# Designing a nanobody against a DUF2789 protein

The target is a DUF2789 domain-containing protein from Gammaproteobacteria.

Target sequence: MDTTKANLNTLFEQLGMASDPVSISHFIQGYHLDADTPIEAAGFWSQAQADFLKEGRCSDGEWSEIIDQLDTLLHKN

Starting nanobody, numbered sequentially: QVQLVESGGGLVQAGGSLRLSCAASGSISEILMMGWYRQAPGKQRELVAAILSNGETLYGDFVKGRFTISRGNAKNTVYLQMNSLSVEDTAVYYCAAMIRESRSRGKRYWGQGTQVTVSS

Structure prediction before any mutation:
Amino acid sequence: MDTTKANLNTLFEQLGMASDPVSISHFIQGYHLDADTPIEAAGFWSQAQADFLKEGRCSDGEWSEIIDQLDTLLHKN
Amino acid sequence: QVQLVESGGGLVQAGGSLRLSCAASGSISEILMMGWYRQAPGKQRELVAAILSNGETLYGDFVKGRFTISRGNAKNTVYLQMNSLSVEDTAVYYCAAMIRESRSRGKRYWGQGTQVTVSS
């Protein structure tokens, strides 16, 4: 079992990004996704980040809902 | 079925304040996130504020401390307190949420929008 509690802060930590609320908000403000672009397909991820997001989103584990939260935040339409 | 209903928009003078409300109703098992976006004519919709299920809040950079998102006692309602409004804040404000209805994954929902107009 993964001992990391899944939330938006820990998702950003797993992606190797600054994970405090201000940094998360800045990230979301600075990027957005076209309606047809799934989060894992955005061009600003490294390959490792995209793989983590795709695998985590497709599982029924704790990460899938957190990744969907980020997807919702980045899809502003 | 889930509905989001916004209220509290209107006309206000620059420097003034408004408080927006959004209530979710229907077959709700869990609210994973609620928030506000805005869209001015000819511009892309942008994040104003969001509150996550764990209580963390996020704000767009343009907010600069002027707005506060909060959750009502029932947890199905969020508020956006908007202070120090300027003409640049004029937009349609949309409530958005990610809500789980049952054992399914959460789904994204949008309200119909409420107009905020700031006059100089």

All structures and outcomes here are computed predictions, with no experimental confirmation.

## Round 1

Binder Met33 rests against target Thr72 and Leu73. Is Met33 to Leu a gain, a loss or neutral for binding?

A predicted gain, making this variant the baseline for further mutations. Leu33 keeps only the Leu73 contact, and binder Ser53 gains a hydrogen bond to target Gln69. The shorter side chain may let neighboring loops settle closer.

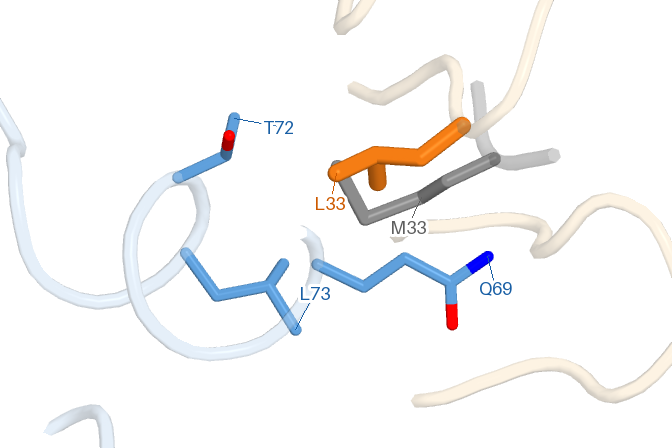
Met33 to Leu (old side chain gray, new orange) beside target Gln69, Thr72 and Leu73 (blue). Each close-up shows one of several predicted models, with close polar atoms joined by dashes; some don't hold up in repeat predictions, and the text doesn't count them.

## Round 2

Binder Leu32 touches target Glu65 and Gln69, while Arg100 forms a salt bridge with Glu65. Would Leu32 to Phe with Arg100 to Glu hurt the binder's grip?

Yes, predicted binding weakens sharply, and the baseline stays. No reliable pose emerges. Charge repulsion or added bulk could be responsible.

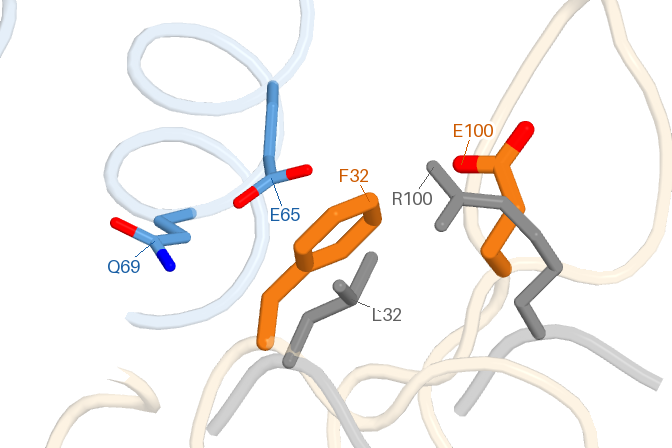
Leu32 to Phe and Arg100 to Glu, overlaid on the earlier pose, near target Glu65 and Gln69.

## Round 3

Binder Leu52 touches target Leu8; Ser104 has no steady partner. With Leu52 to Thr and Ser104 to Arg, does the binder become less sticky?

No, it is predicted to become stickier, and both mutations stay. Thr52 meets target Gln69, binder Asn54 gains a hydrogen bond to that glutamine, and Arg104 grazes target Asp68. Either mutation could contribute.

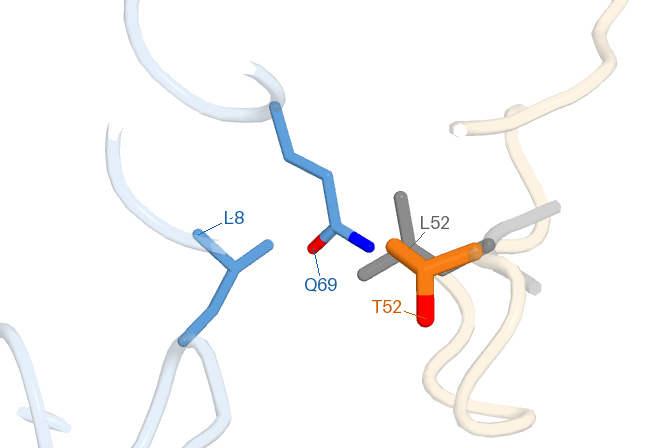
Leu52 to Thr beside target Leu8 and Gln69.

## Round 4

Binder Met98 lies against target Thr72. Does Met98 to Phe bring a gain, a loss or no change in binding?

Little change is predicted, so Met98 stays. The ring touches the same threonine, suggesting that either hydrophobic side chain serves.

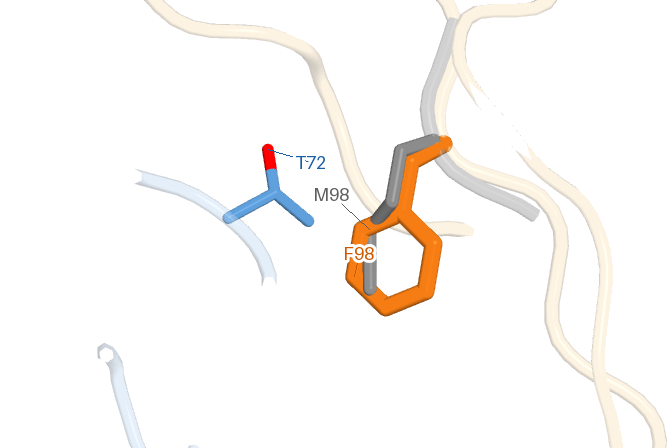
Met98 to Phe beside target Thr72.

## Round 5

Binder Glu30 sits near the like-charged target Glu65, and Asn54 hydrogen-bonds to target Gln69. Would Glu30 to Asp with Asn54 to Asp loosen the grip?

Yes, modelled binding is far weaker, and both are dropped. Asp30 has no steady partner, Asp54 only brushes target Ala6 and Asn7, and binder Arg105 loses a salt bridge to target Asp71. Losing the Gln69 bond may matter, though neither mutation is tested alone.

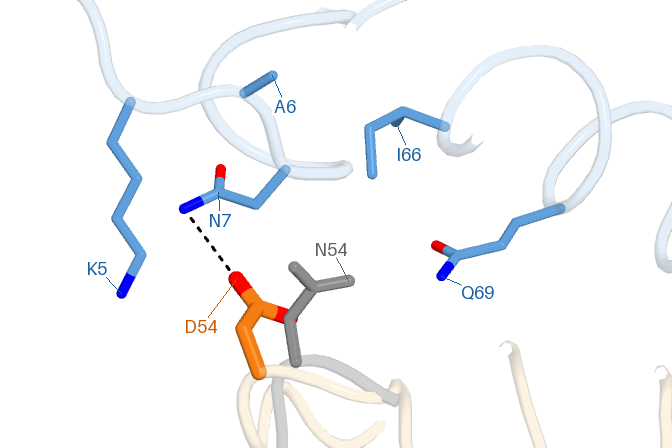
Asn54 to Asp near target Ala6, Asn7 and Gln69.

## Round 6

Binder Glu30 still faces target Glu65. Does Glu30 to Trp make the binder less sticky?

No, predicted binding improves, and Trp30 joins the baseline. It lies against Glu65 and hydrogen-bonds to it, probably replacing repulsion with a broad surface and a donor suited to an acid.

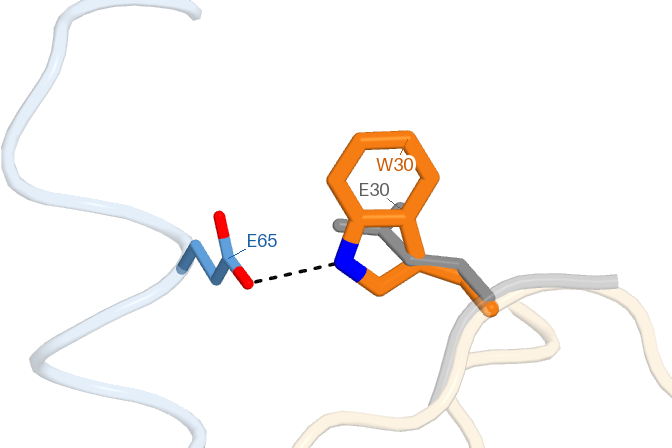
Glu30 to Trp beside target Glu65.

## Round 7

Binder Arg108 hydrogen-bonds to the target backbone at Thr72, His75 and Lys76. Is Arg108 to Thr a gain, a loss or neutral?

Neutral for predicted binding, so Arg108 stays. Thr108 makes no steady contact, which suggests those bonds add little.

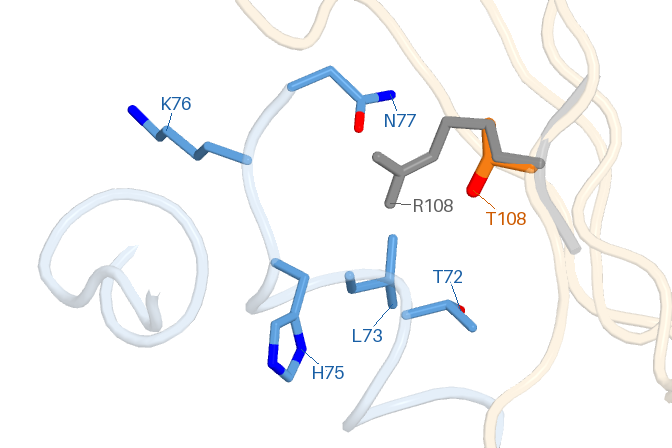
Arg108 to Thr near target Thr72, His75 and Lys76.

## Round 8

Binder Leu32 rests on target Asp68 and Gln69, while Glu56 hydrogen-bonds to the target backbone at Leu8 and Asn9. Would Leu32 to Asn with Glu56 to Trp hurt the grip?

Yes, expected binding falls steeply, and neither is kept. Asn32 hydrogen-bonds to target Glu65 and Gln69, and Trp56 trades the backbone bonds for contact with target Leu8, Pro21 and Ile24. Binder Trp30, Ser53 and Asn54 each lose a hydrogen bond, so the new contacts may disrupt a better network.

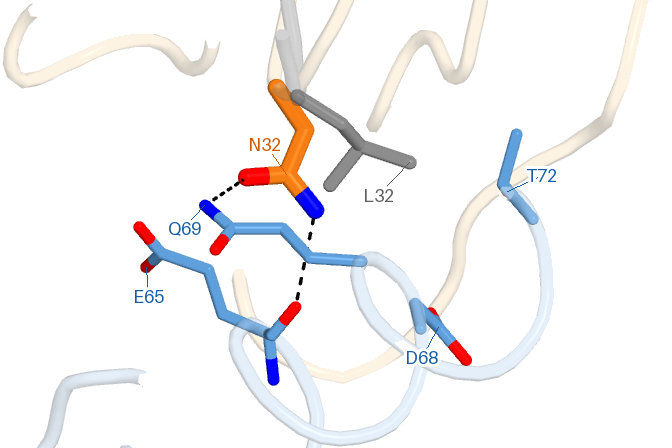
Leu32 to Asn near target Glu65, Asp68 and Gln69.

## Round 9

Binder Ser53 hydrogen-bonds to target Glu65 and Gln69. With Ser53 to Lys, does the binder become less sticky?

No, it is predicted to be about equally sticky, and Ser53 stays. Lys53 forms a salt bridge with Glu65, perhaps just offsetting the lost bonds.

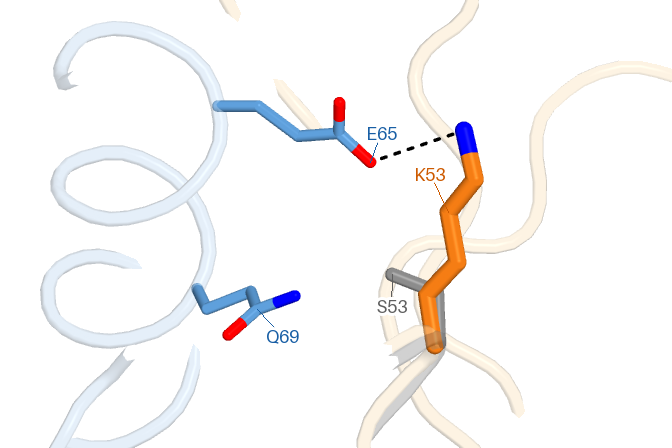
Ser53 to Lys beside target Glu65 and Gln69.

## Round 10

Binder Ser29 has no steady partner, and Arg105 hydrogen-bonds to the backbone of target Ala35. Is Ser29 to Gly with Arg105 to Tyr a gain, a loss or neutral?

A predicted loss, so the baseline stands. Neither new residue holds the target, and binder Ser53 loses its bond to target Glu65. A looser loop or reduced positive charge could explain it.

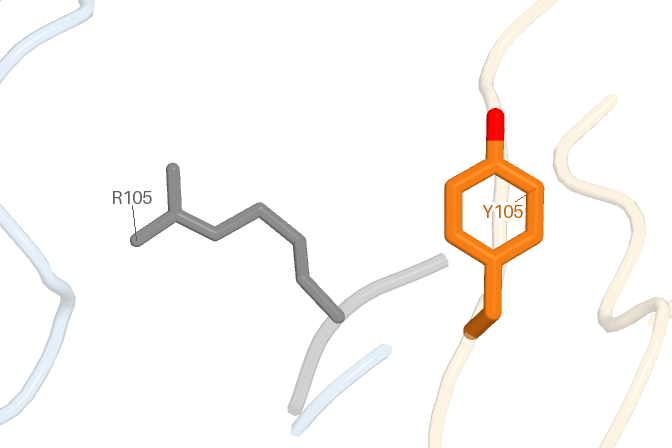
Arg105 to Tyr, with the old binder overlaid on the new pose and no target residue close enough to draw.

## Round 11

The backbone of binder Arg104 hydrogen-bonds to target Arg57, and Gly106 grazes target Thr72. Would Arg104 to Phe with Gly106 to Asn weaken the grip?

No, the modelled grip improves, and both carry forward. Phe104 lies against target Arg57 and Cys58, while Asn106 hydrogen-bonds to target Asp68 and Asp71. Removing a positive charge near Arg57 and offering donors to the acids may both help.

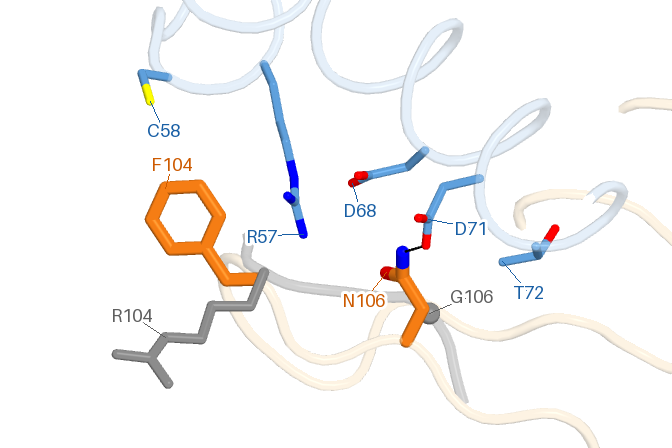
Arg104 to Phe and Gly106 to Asn near target Arg57, Cys58, Asp68 and Asp71.

## Round 12

Binder Thr52 sits against target Gln69. Does the reversal Thr52 to Leu make the binder less sticky?

Yes, it is predicted to be less sticky, so Thr52 stays. Leucine reaches target Leu8 as well as Gln69, but binder Asn54 loses its Gln69 bond and Glu56 its bond to target Asn9. The larger side chain may displace its neighbors.

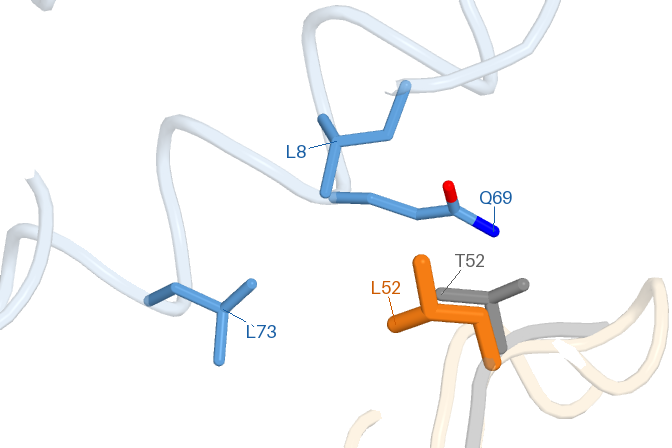
Thr52 to Leu near target Leu8, Gln69 and Leu73.

## Round 13

Binder Arg108 now hydrogen-bonds to the target backbone at Thr72, His75 and Asn77. On this baseline, is Arg108 to Thr a gain, a loss or neutral?

The prediction is again neutral, and Arg108 remains. Thr108 has no steady partner, while binder Met98 gains contact with target Leu73, as it also does in round 7, possibly compensating.

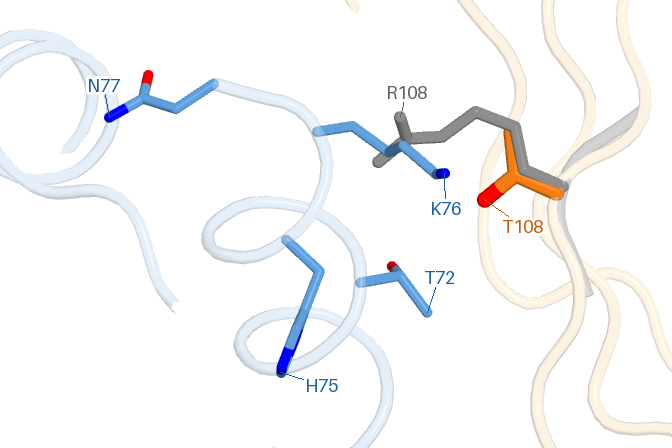
Arg108 to Thr near target Thr72, His75 and Asn77.

## Round 14

Binder Ser102 makes no steady target contact. Would Ser102 to Gly hurt the grip?

No, binding is expected to hold steady, and the baseline stays. Glycine also lacks a partner, which may be why little changes.

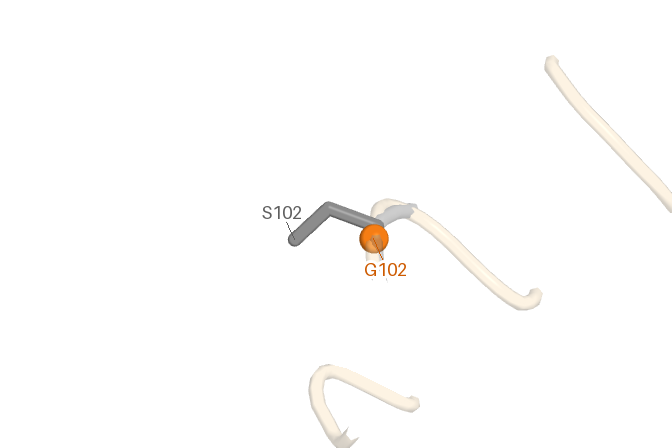
Ser102 to Gly, with no target residue close enough to draw.

## Round 15

Binder Thr52 still rests on target Gln69. With Thr52 to Ala, does the binder become less sticky?

Yes, predicted binding weakens, so Thr52 is kept. Alanine hardly reaches Gln69, and binder Asn54 again loses its bond there. With leucine also worse, threonine's intermediate size or its hydroxyl seems to suit this spot.

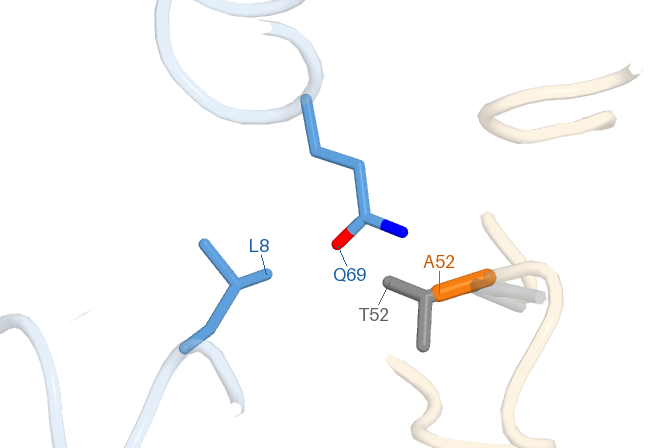
Thr52 to Ala beside target Leu8 and Gln69.

## Round 16

Binder Leu32 touches target Asp68 and Gln69, while Arg100 hydrogen-bonds to target Ser64 and forms a salt bridge with Asp68. Is Leu32 to Ala with Arg100 to His a gain, a loss or neutral?

A large predicted loss, and both are dropped. Ala32 keeps its backbone bond to Gln69 but leans on target Glu65, and His100 only brushes Asp68. Binder Phe104 loses its contacts too, so the shorter side chains may together unsettle that loop.

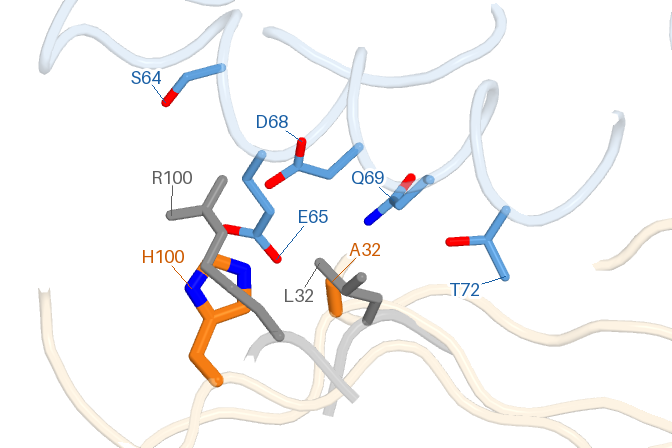
Leu32 to Ala and Arg100 to His near target Ser64, Glu65, Asp68 and Gln69.

## Round 17

Binder Leu33 lies against target Gln69 and Leu73, and Arg103 forms a salt bridge with target Asp60. Would Leu33 to Glu with Arg103 to Asn loosen the grip?

Yes, predicted binding is far weaker, and neither is kept. The pose is too uncertain to interpret, though burying a charge and removing a salt bridge are plausible causes.

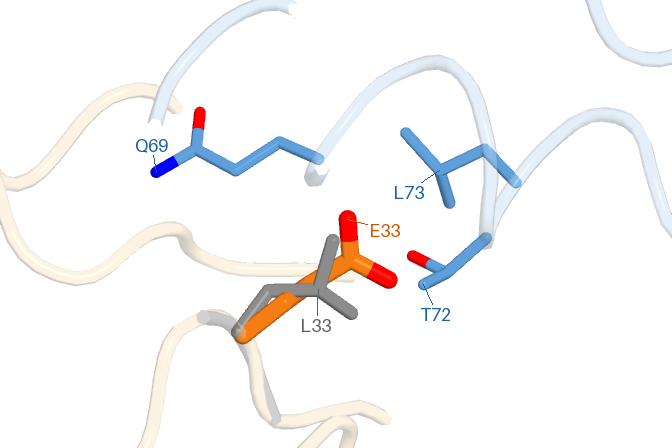
Leu33 to Glu, overlaid on the earlier pose, near target Gln69, Thr72 and Leu73.

## What this target wants

The best design, from round 11, carries Trp30, Leu33, Thr52, Phe104 and Asn106. Its predicted binding is far better than the starting nanobody's, with moderate confidence in the interface.

Final sequence: QVQLVESGGGLVQAGGSLRLSCAASGSISWILLMGWYRQAPGKQRELVAAITSNGETLYGDFVKGRFTISRGNAKNTVYLQMNSLSVEDTAVYYCAAMIRESRFRNKRYWGQGTQVTVSS

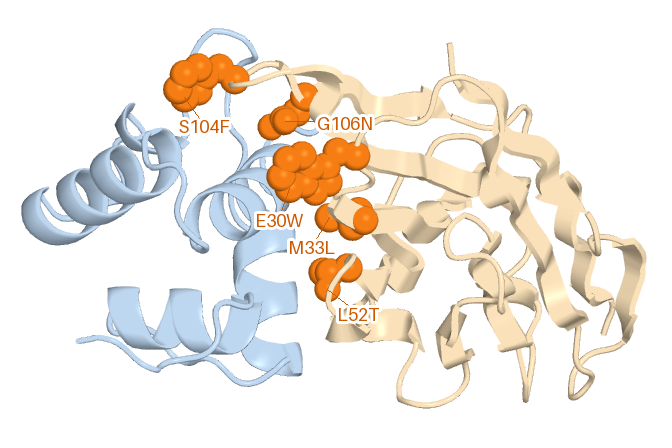
The final complex, with the target pale blue, the binder pale orange and the changed side chains as orange spheres.

The predictions favor surrounding target Gln69 with leucines at binder positions 32 and 33, threonine at 52, and small hydrogen-bonding residues at 53 and 54. They favor donors or positive charges facing the target's acids: binder Trp30 at Glu65, Arg100 at Asp68, Asn106 at Asp68 and Asp71, and Arg103 at Asp60. At the edges, binder Phe104 offers a ring to target Arg57, and Glu56 accepts bonds from the target backbone.

Binder positions 53, 98, 102 and 108 tolerate the substitutions tried. The predictions disfavor leucine or alanine at 52. On the evidence of paired mutations only, they also argue against replacing Leu32 or Arg100, or placing acids at 33 and 54.